Q: The target is a bacteriophage T5 Orf172 DNA-binding domain-containing protein from Pricia sp.

Target sequence: MVYYLYIINCVGTDYYKIGVSDRPKSRVVTLQTGCPYCLELVKKYAFKTKLEAYAAEAVTHRVLNDHLVHGEWFKLKYFKLIRWEHITKGNRQQKEYAYRARLLSQQ

Starting minibinder: MSKEEQEQLIKELENGFAQVLDLIKNSKDRAKVIESAAGLVAVIDFDAEHHPEVRKRIEKIKAKVHKEMDKYLDSQ

Predicted structure:
Amino acid sequence: MVYYLYIINCVGTDYYKIGVSDRPKSRVVTLQTGCPYCLELVKKYAFKTKLEAYAAEAVTHRVLNDHLVHGEWFKLKYFKLIRWEHITKGNRQQKEYAYRARLLSQQ
Amino acid sequence: MSKEEQEQLIKELENGFAQVLDLIKNSKDRAKVIESAAGLVAVIDFDAEHHPEVRKRIEKIKAKVHKEMDKYLDSQ
């Protein structure tokens, strides 16, 4: 089963929801029922496991915390300048660094 | 990799899993639980890539991490 980190925009605004779903298009439909703005799925990033998708969400939320409005909604004036692929895929280098640091601490 | 080194690596990864279980039980910080579990999985993936002789054993630990984290993520 594939899980996605998704980014949904309130069309015409700088408001974005960043979350995890195995069915992001269906998630948009569900969210639309409670939202007066038209919602658009603007990005999705696939992961093989639920854990990896939620880890990418956690990192992304942490990086963007200063722009948090409420819940999982963010105000991102410069959305198009954000290097999303680096945020969502940057974990490999960090993981290798953490492994090296652990090895060195055992010497 | 010598047998002694293999056992040390397994012990280290099992300790990492025990730490993840402790965080699941005791931490109020959801992001910390998630990122710690993901970090352990990343270390296992690195070790499995570089030490094929222990891959099956350490991938069993990875499967346990995913099983527990799937339950945790579904319960929240």

All structures and outcomes here are computed predictions about the interface, not measurements. What does M69L + L73R do?

A: Predicted affinity falls sharply. In the starting binder's third helix, M69 rests on target L51, and L73 on target K50 and Y54. The variant has no reliable pose. Arginine may be repelled by K50, but the effects of the replacements cannot be separated.

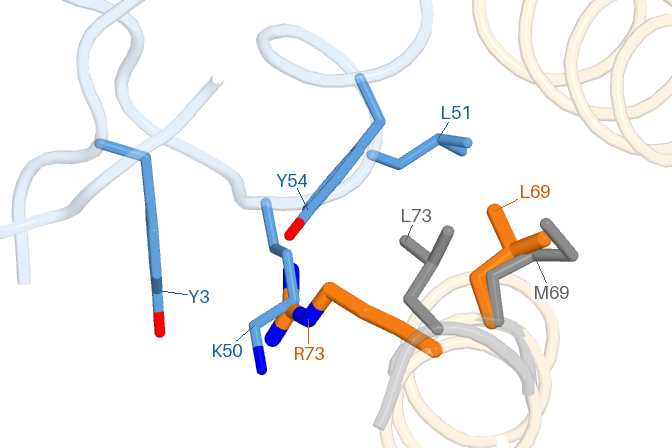
M69L + L73R is laid onto the earlier pose near target Y3, K50, L51 and Y54, with old side chains gray, new ones orange and target residues blue. Dashes in these pictures mark polar contacts in a single prediction; a bond that most other predictions lack is treated as absent in the text.

Q: What about A38L, in the second helix?

A: Predicted binding is greatly reduced. Binder A38 only grazes target L51 and A55, and with leucine the model cannot place the binder confidently. There may be too little room for the larger side chain.

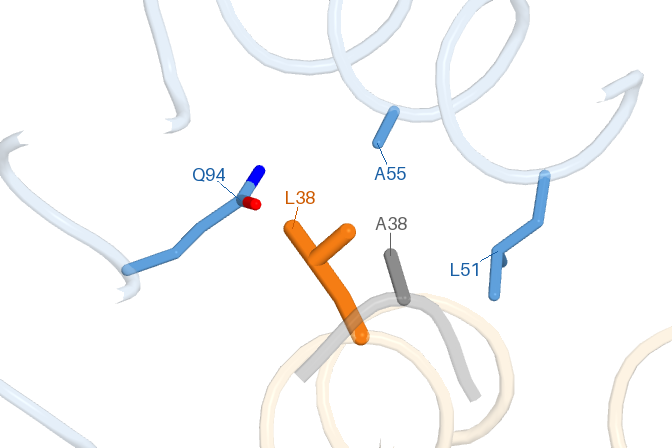
A38L is shown with target L51, A55 and Q94.

Q: How does E35Q + A37L fare?

A: It is far less likely to bind, by the model. Binder E35 lies against target A58 and forms a salt bridge with R62, while binder A37 meets target L51. No dependable pose emerges, perhaps through lost charge, crowding at L51, or both.

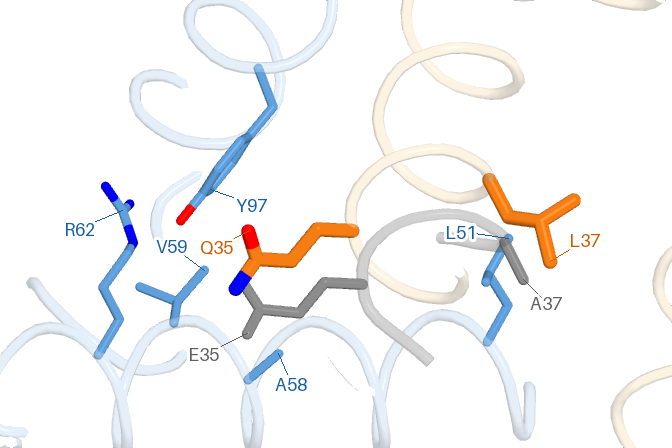
E35Q + A37L is shown near target L51, A58 and R62.

Q: And L73E?

A: The predicted effect is strongly negative. The leucine covers target K50 and Y54, whereas glutamate leaves the binder's placement uncertain. An acid could in principle pair with K50, so this suggests that nonpolar packing matters more here.

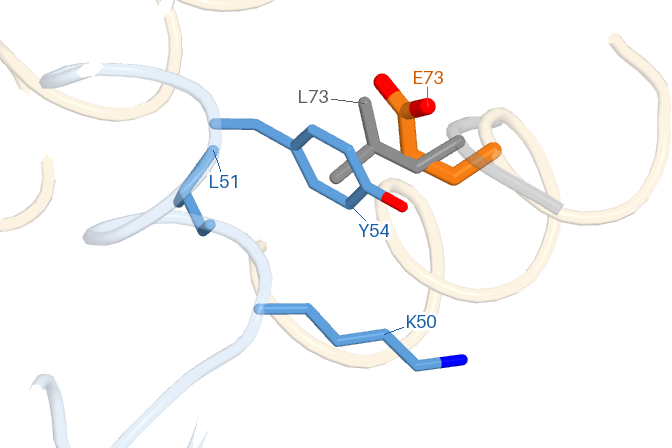
L73E appears beside target K50, L51 and Y54.

Q: What happens with H66W?

A: Predicted affinity decreases, so the starting design remains the running best. From the third helix, binder H66 contacts target T49 and L51, but tryptophan only brushes L51, possibly because its larger ring fits poorly. Binder V43 gains contact with target E96, evidently without making up the loss.

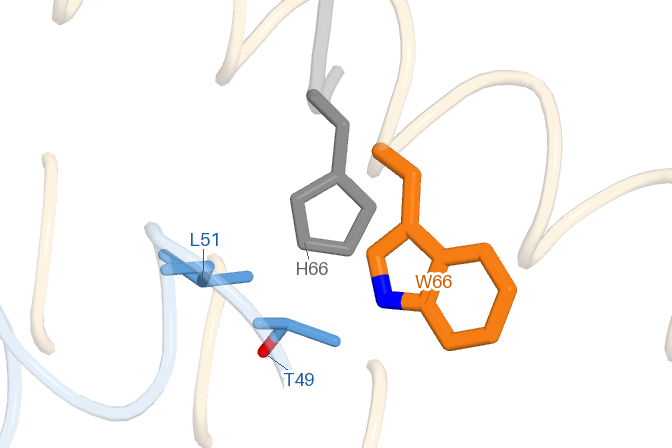
H66W is shown with target T49 and L51.

Q: What does V43I do?

A: Predicted binding is improved, and this variant becomes the running best. In the second helix, isoleucine keeps valine's contact with target Y99 and also reaches target R102. Its extra carbon plausibly extends the packing while preserving the branched shape.

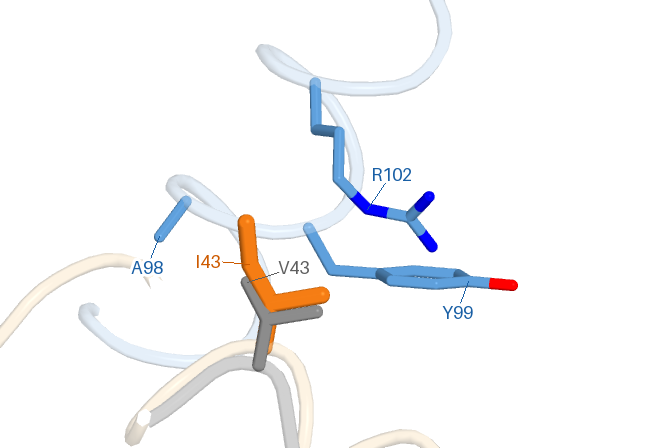
V43I appears with target A98, Y99 and R102.

Q: With V43I carried forward, what about E35D + A38I?

A: Predicted affinity falls. The shorter aspartate gives up the contact with target A58 and the salt bridge, merely skimming target R62 and Q94. Binder I38 presses against target L51, E52 and A55. The pose shifts, with binder F46 gaining target R102 and binder I43 losing target Y99. Added bulk may be displacing the helix, though neither replacement is isolated.

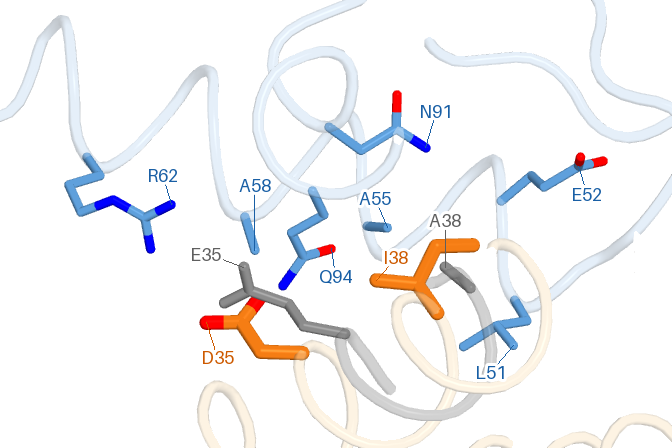
E35D + A38I is shown with target L51, E52, A55, A58, R62 and Q94.

Q: How does E5K + E35L fare?

A: Predicted affinity rises, and both replacements join V43I in the running best. Binder L35 trades the salt bridge to target R62 for packing against target A55 as well as A58, small nonpolar residues that suit leucine. Position 5, in the binder's first helix, has no stable target contact before or after. That makes E35L the likelier cause, but a contribution from E5K cannot be excluded.

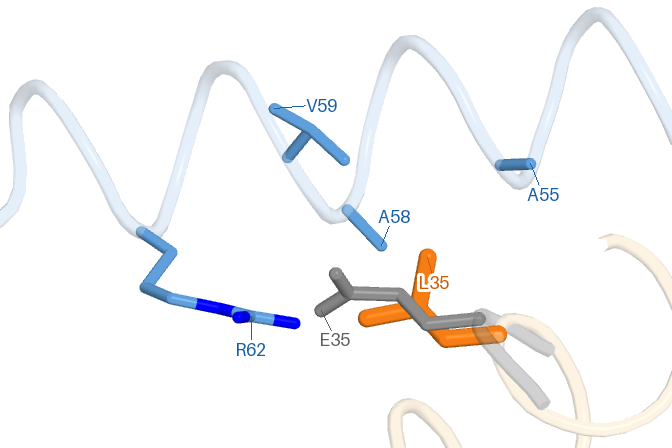
E35L is shown among target A55, A58, V59 and R62.

Q: And R30Y?

A: The predicted effect is negative. At this second-helix position, arginine and tyrosine both make only glancing contact with target Y54. The pose shifts, but the contacts do not explain the loss.

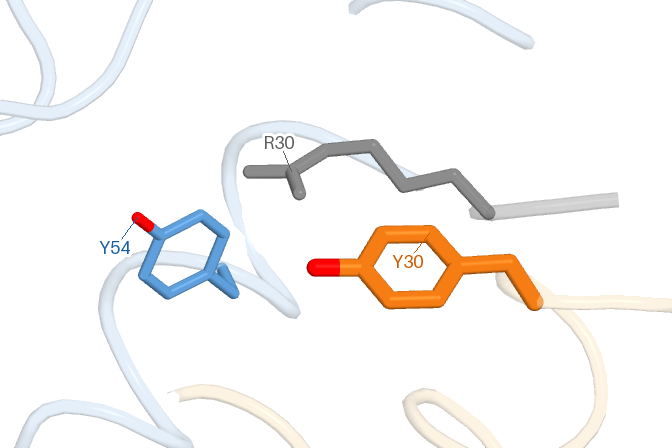
R30Y appears beside target Y54.

Q: What comes of I34T + D70P?

A: Predicted affinity decreases steeply. Binder I34 sits against target Y54 and A55, and binder D70 lightly touches target K50. The variant cannot be placed reliably. Threonine makes a nonpolar contact smaller and more polar, while proline could disrupt the third helix, so either may be responsible.

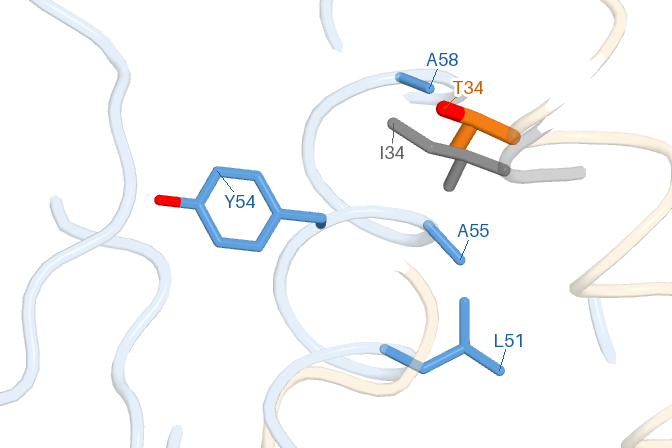
I34T is laid onto the earlier pose near target L51, Y54, A55 and A58.

Q: What about D47N + V65L?

A: This variant is less likely to bind, by the model. In the running best, D47 on the second helix forms a salt bridge with target R100, and V65 on the third grazes target L51. Neither new residue holds a steady contact. Losing the charge pair is a plausible cause, although V65L may contribute.

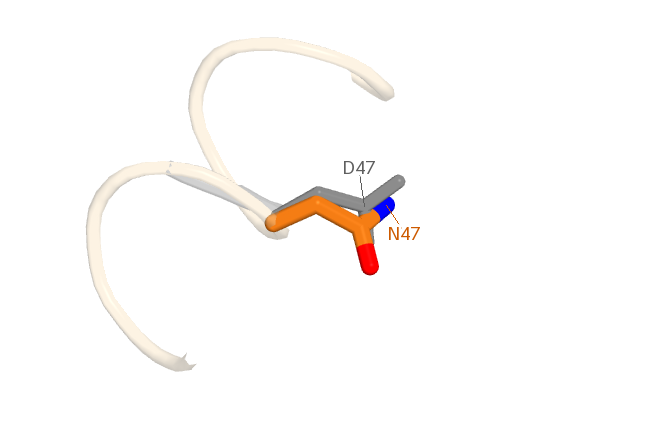
D47N is shown with the old binder laid onto the new pose and no target residue close enough to draw.

Q: How does V41W + D74W turn out?

A: Predicted binding is much reduced, with no trustworthy pose. Binder V41 just reaches target L51, and D74, late in the binder's third helix, forms a salt bridge with target K50. Tryptophan may crowd the first site and cannot supply the charge at the second.

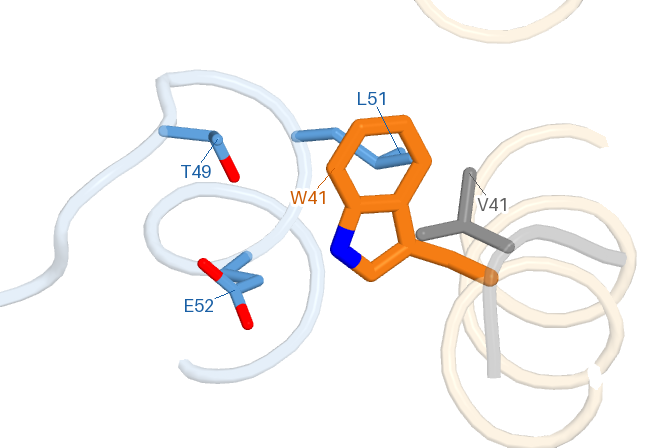
V41W appears with target T49, L51 and E52.

Q: And L35I + M69L?

A: Predicted affinity falls a long way. Binder L35 rests on target A55 and A58, and binder M69 on target L51, but the variant finds no convincing placement. Both replacements stay nonpolar, which suggests that shape matters. M69L also occurs in the first variant, but neither case isolates it.

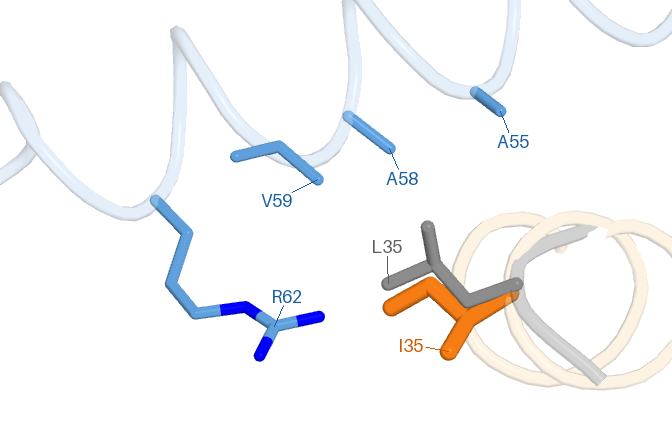
L35I is laid onto the earlier pose beside target A55, A58, V59 and R62.

Q: What does F46W + D74W do?

A: The predicted effect is strongly negative. Binder F46 contacts target E96 in the starting design but has no steady partner in the running best, and W46 finds none either. Binder W74 swaps the salt bridge with target K50 for a faint touch. The pose moves, and binder I43 leaves target Y99. The lost charge could explain part of both D74W results.

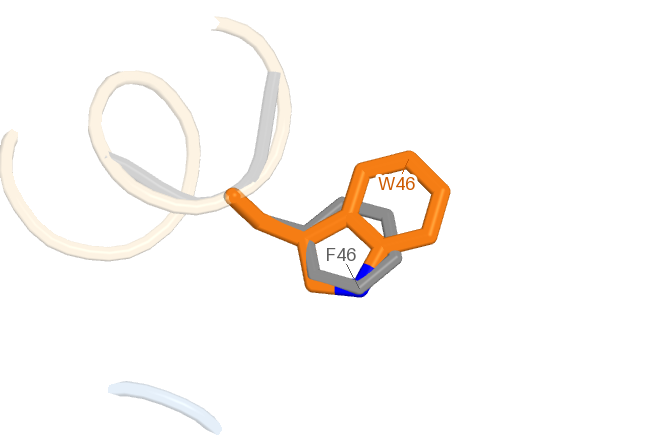
F46W is shown with the old binder laid onto the new pose and no target residue within drawing range.

Q: What about L73E on the current running best?

A: Predicted binding is again greatly reduced. With the leucine that lies against target K50 and Y54 gone, the pose is unresolved. The same result in both backgrounds supports a preference for nonpolar packing here.

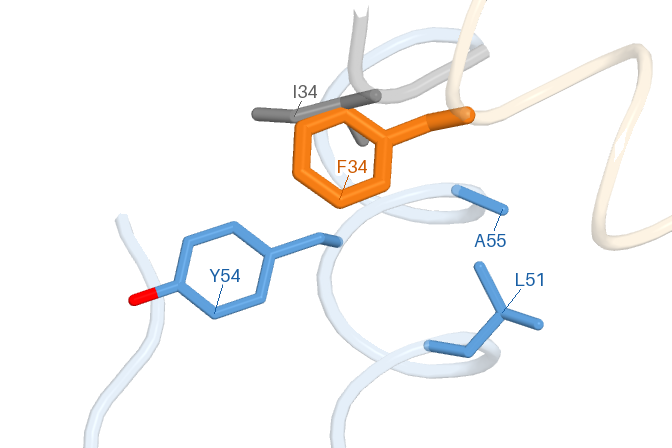
I34F is shown with target L51, Y54 and A55.

Q: How does I34F + D47E fare, taking it in its place just before that L73E variant?

A: It is far less likely to bind, by the model. Binder I34 fits against target Y54 and A55, and binder D47 pairs with target R100, but the variant has no reliable pose. The ring may be too bulky, or the longer acid may misalign the charge pair. Neither this variant nor L73E is carried forward.

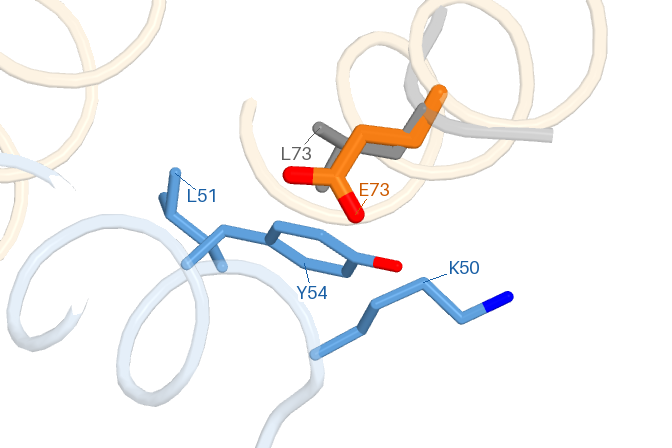
L73E is laid onto the earlier pose near target K50, L51 and Y54.

Q: And V41A + F46Y?

A: Predicted affinity decreases. Alanine loses binder V41's light contact with target L51, while binder Y46 gains packing against target E96. The contacts do not settle which replacement causes the decline.

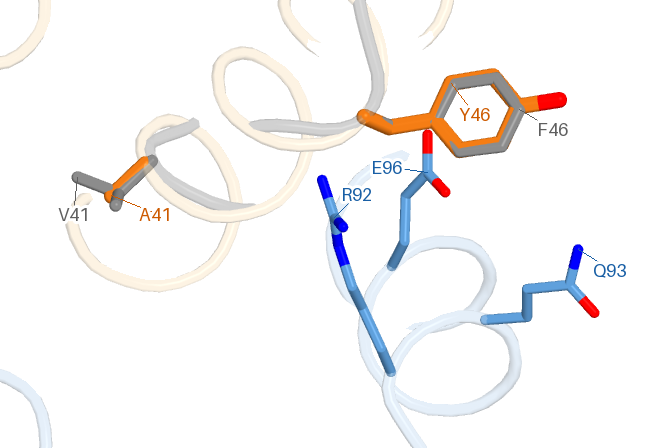
V41A + F46Y is shown with target R92, Q93 and E96, with the old binder laid onto the new pose.

Q: Which design is best overall?

A: The one carrying E5K + E35L + V43I. Its predicted binding is greatly improved over the start, and its interface is modelled with confidence.

Final sequence: MSKEKQEQLIKELENGFAQVLDLIKNSKDRAKVILSAAGLVAIIDFDAEHHPEVRKRIEKIKAKVHKEMDKYLDSQ

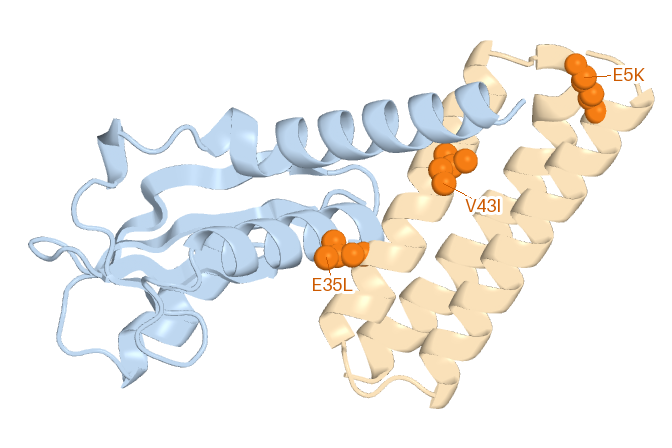
The whole final complex shows the target in pale blue and the binder in pale orange, with side chains that differ from the start as orange spheres.

Q: What does this target want from a binder?

A: The predictions favor closely fitted nonpolar packing around target L51, Y54, A55 and A58. On the binder's second helix, that means aliphatic I34 and L35, small A37 and A38 against target L51, and I43 reaching target Y99. On the third, H66 meets target T49 and L51, M69 covers L51, and L73 lies on target K50 and Y54. The binder's acidic D47 and D74 pair with target R100 and K50 respectively, whereas the salt bridge to target R62 appears dispensable.

The predictions disfavor charge at binder position 73, extra bulk at 38, tryptophan at 66 and tyrosine at 30. Evidence from paired replacements, which is less direct, also argues against removing the acids at 47 and 74 or reshaping I34, L35 and M69, even with similarly nonpolar side chains.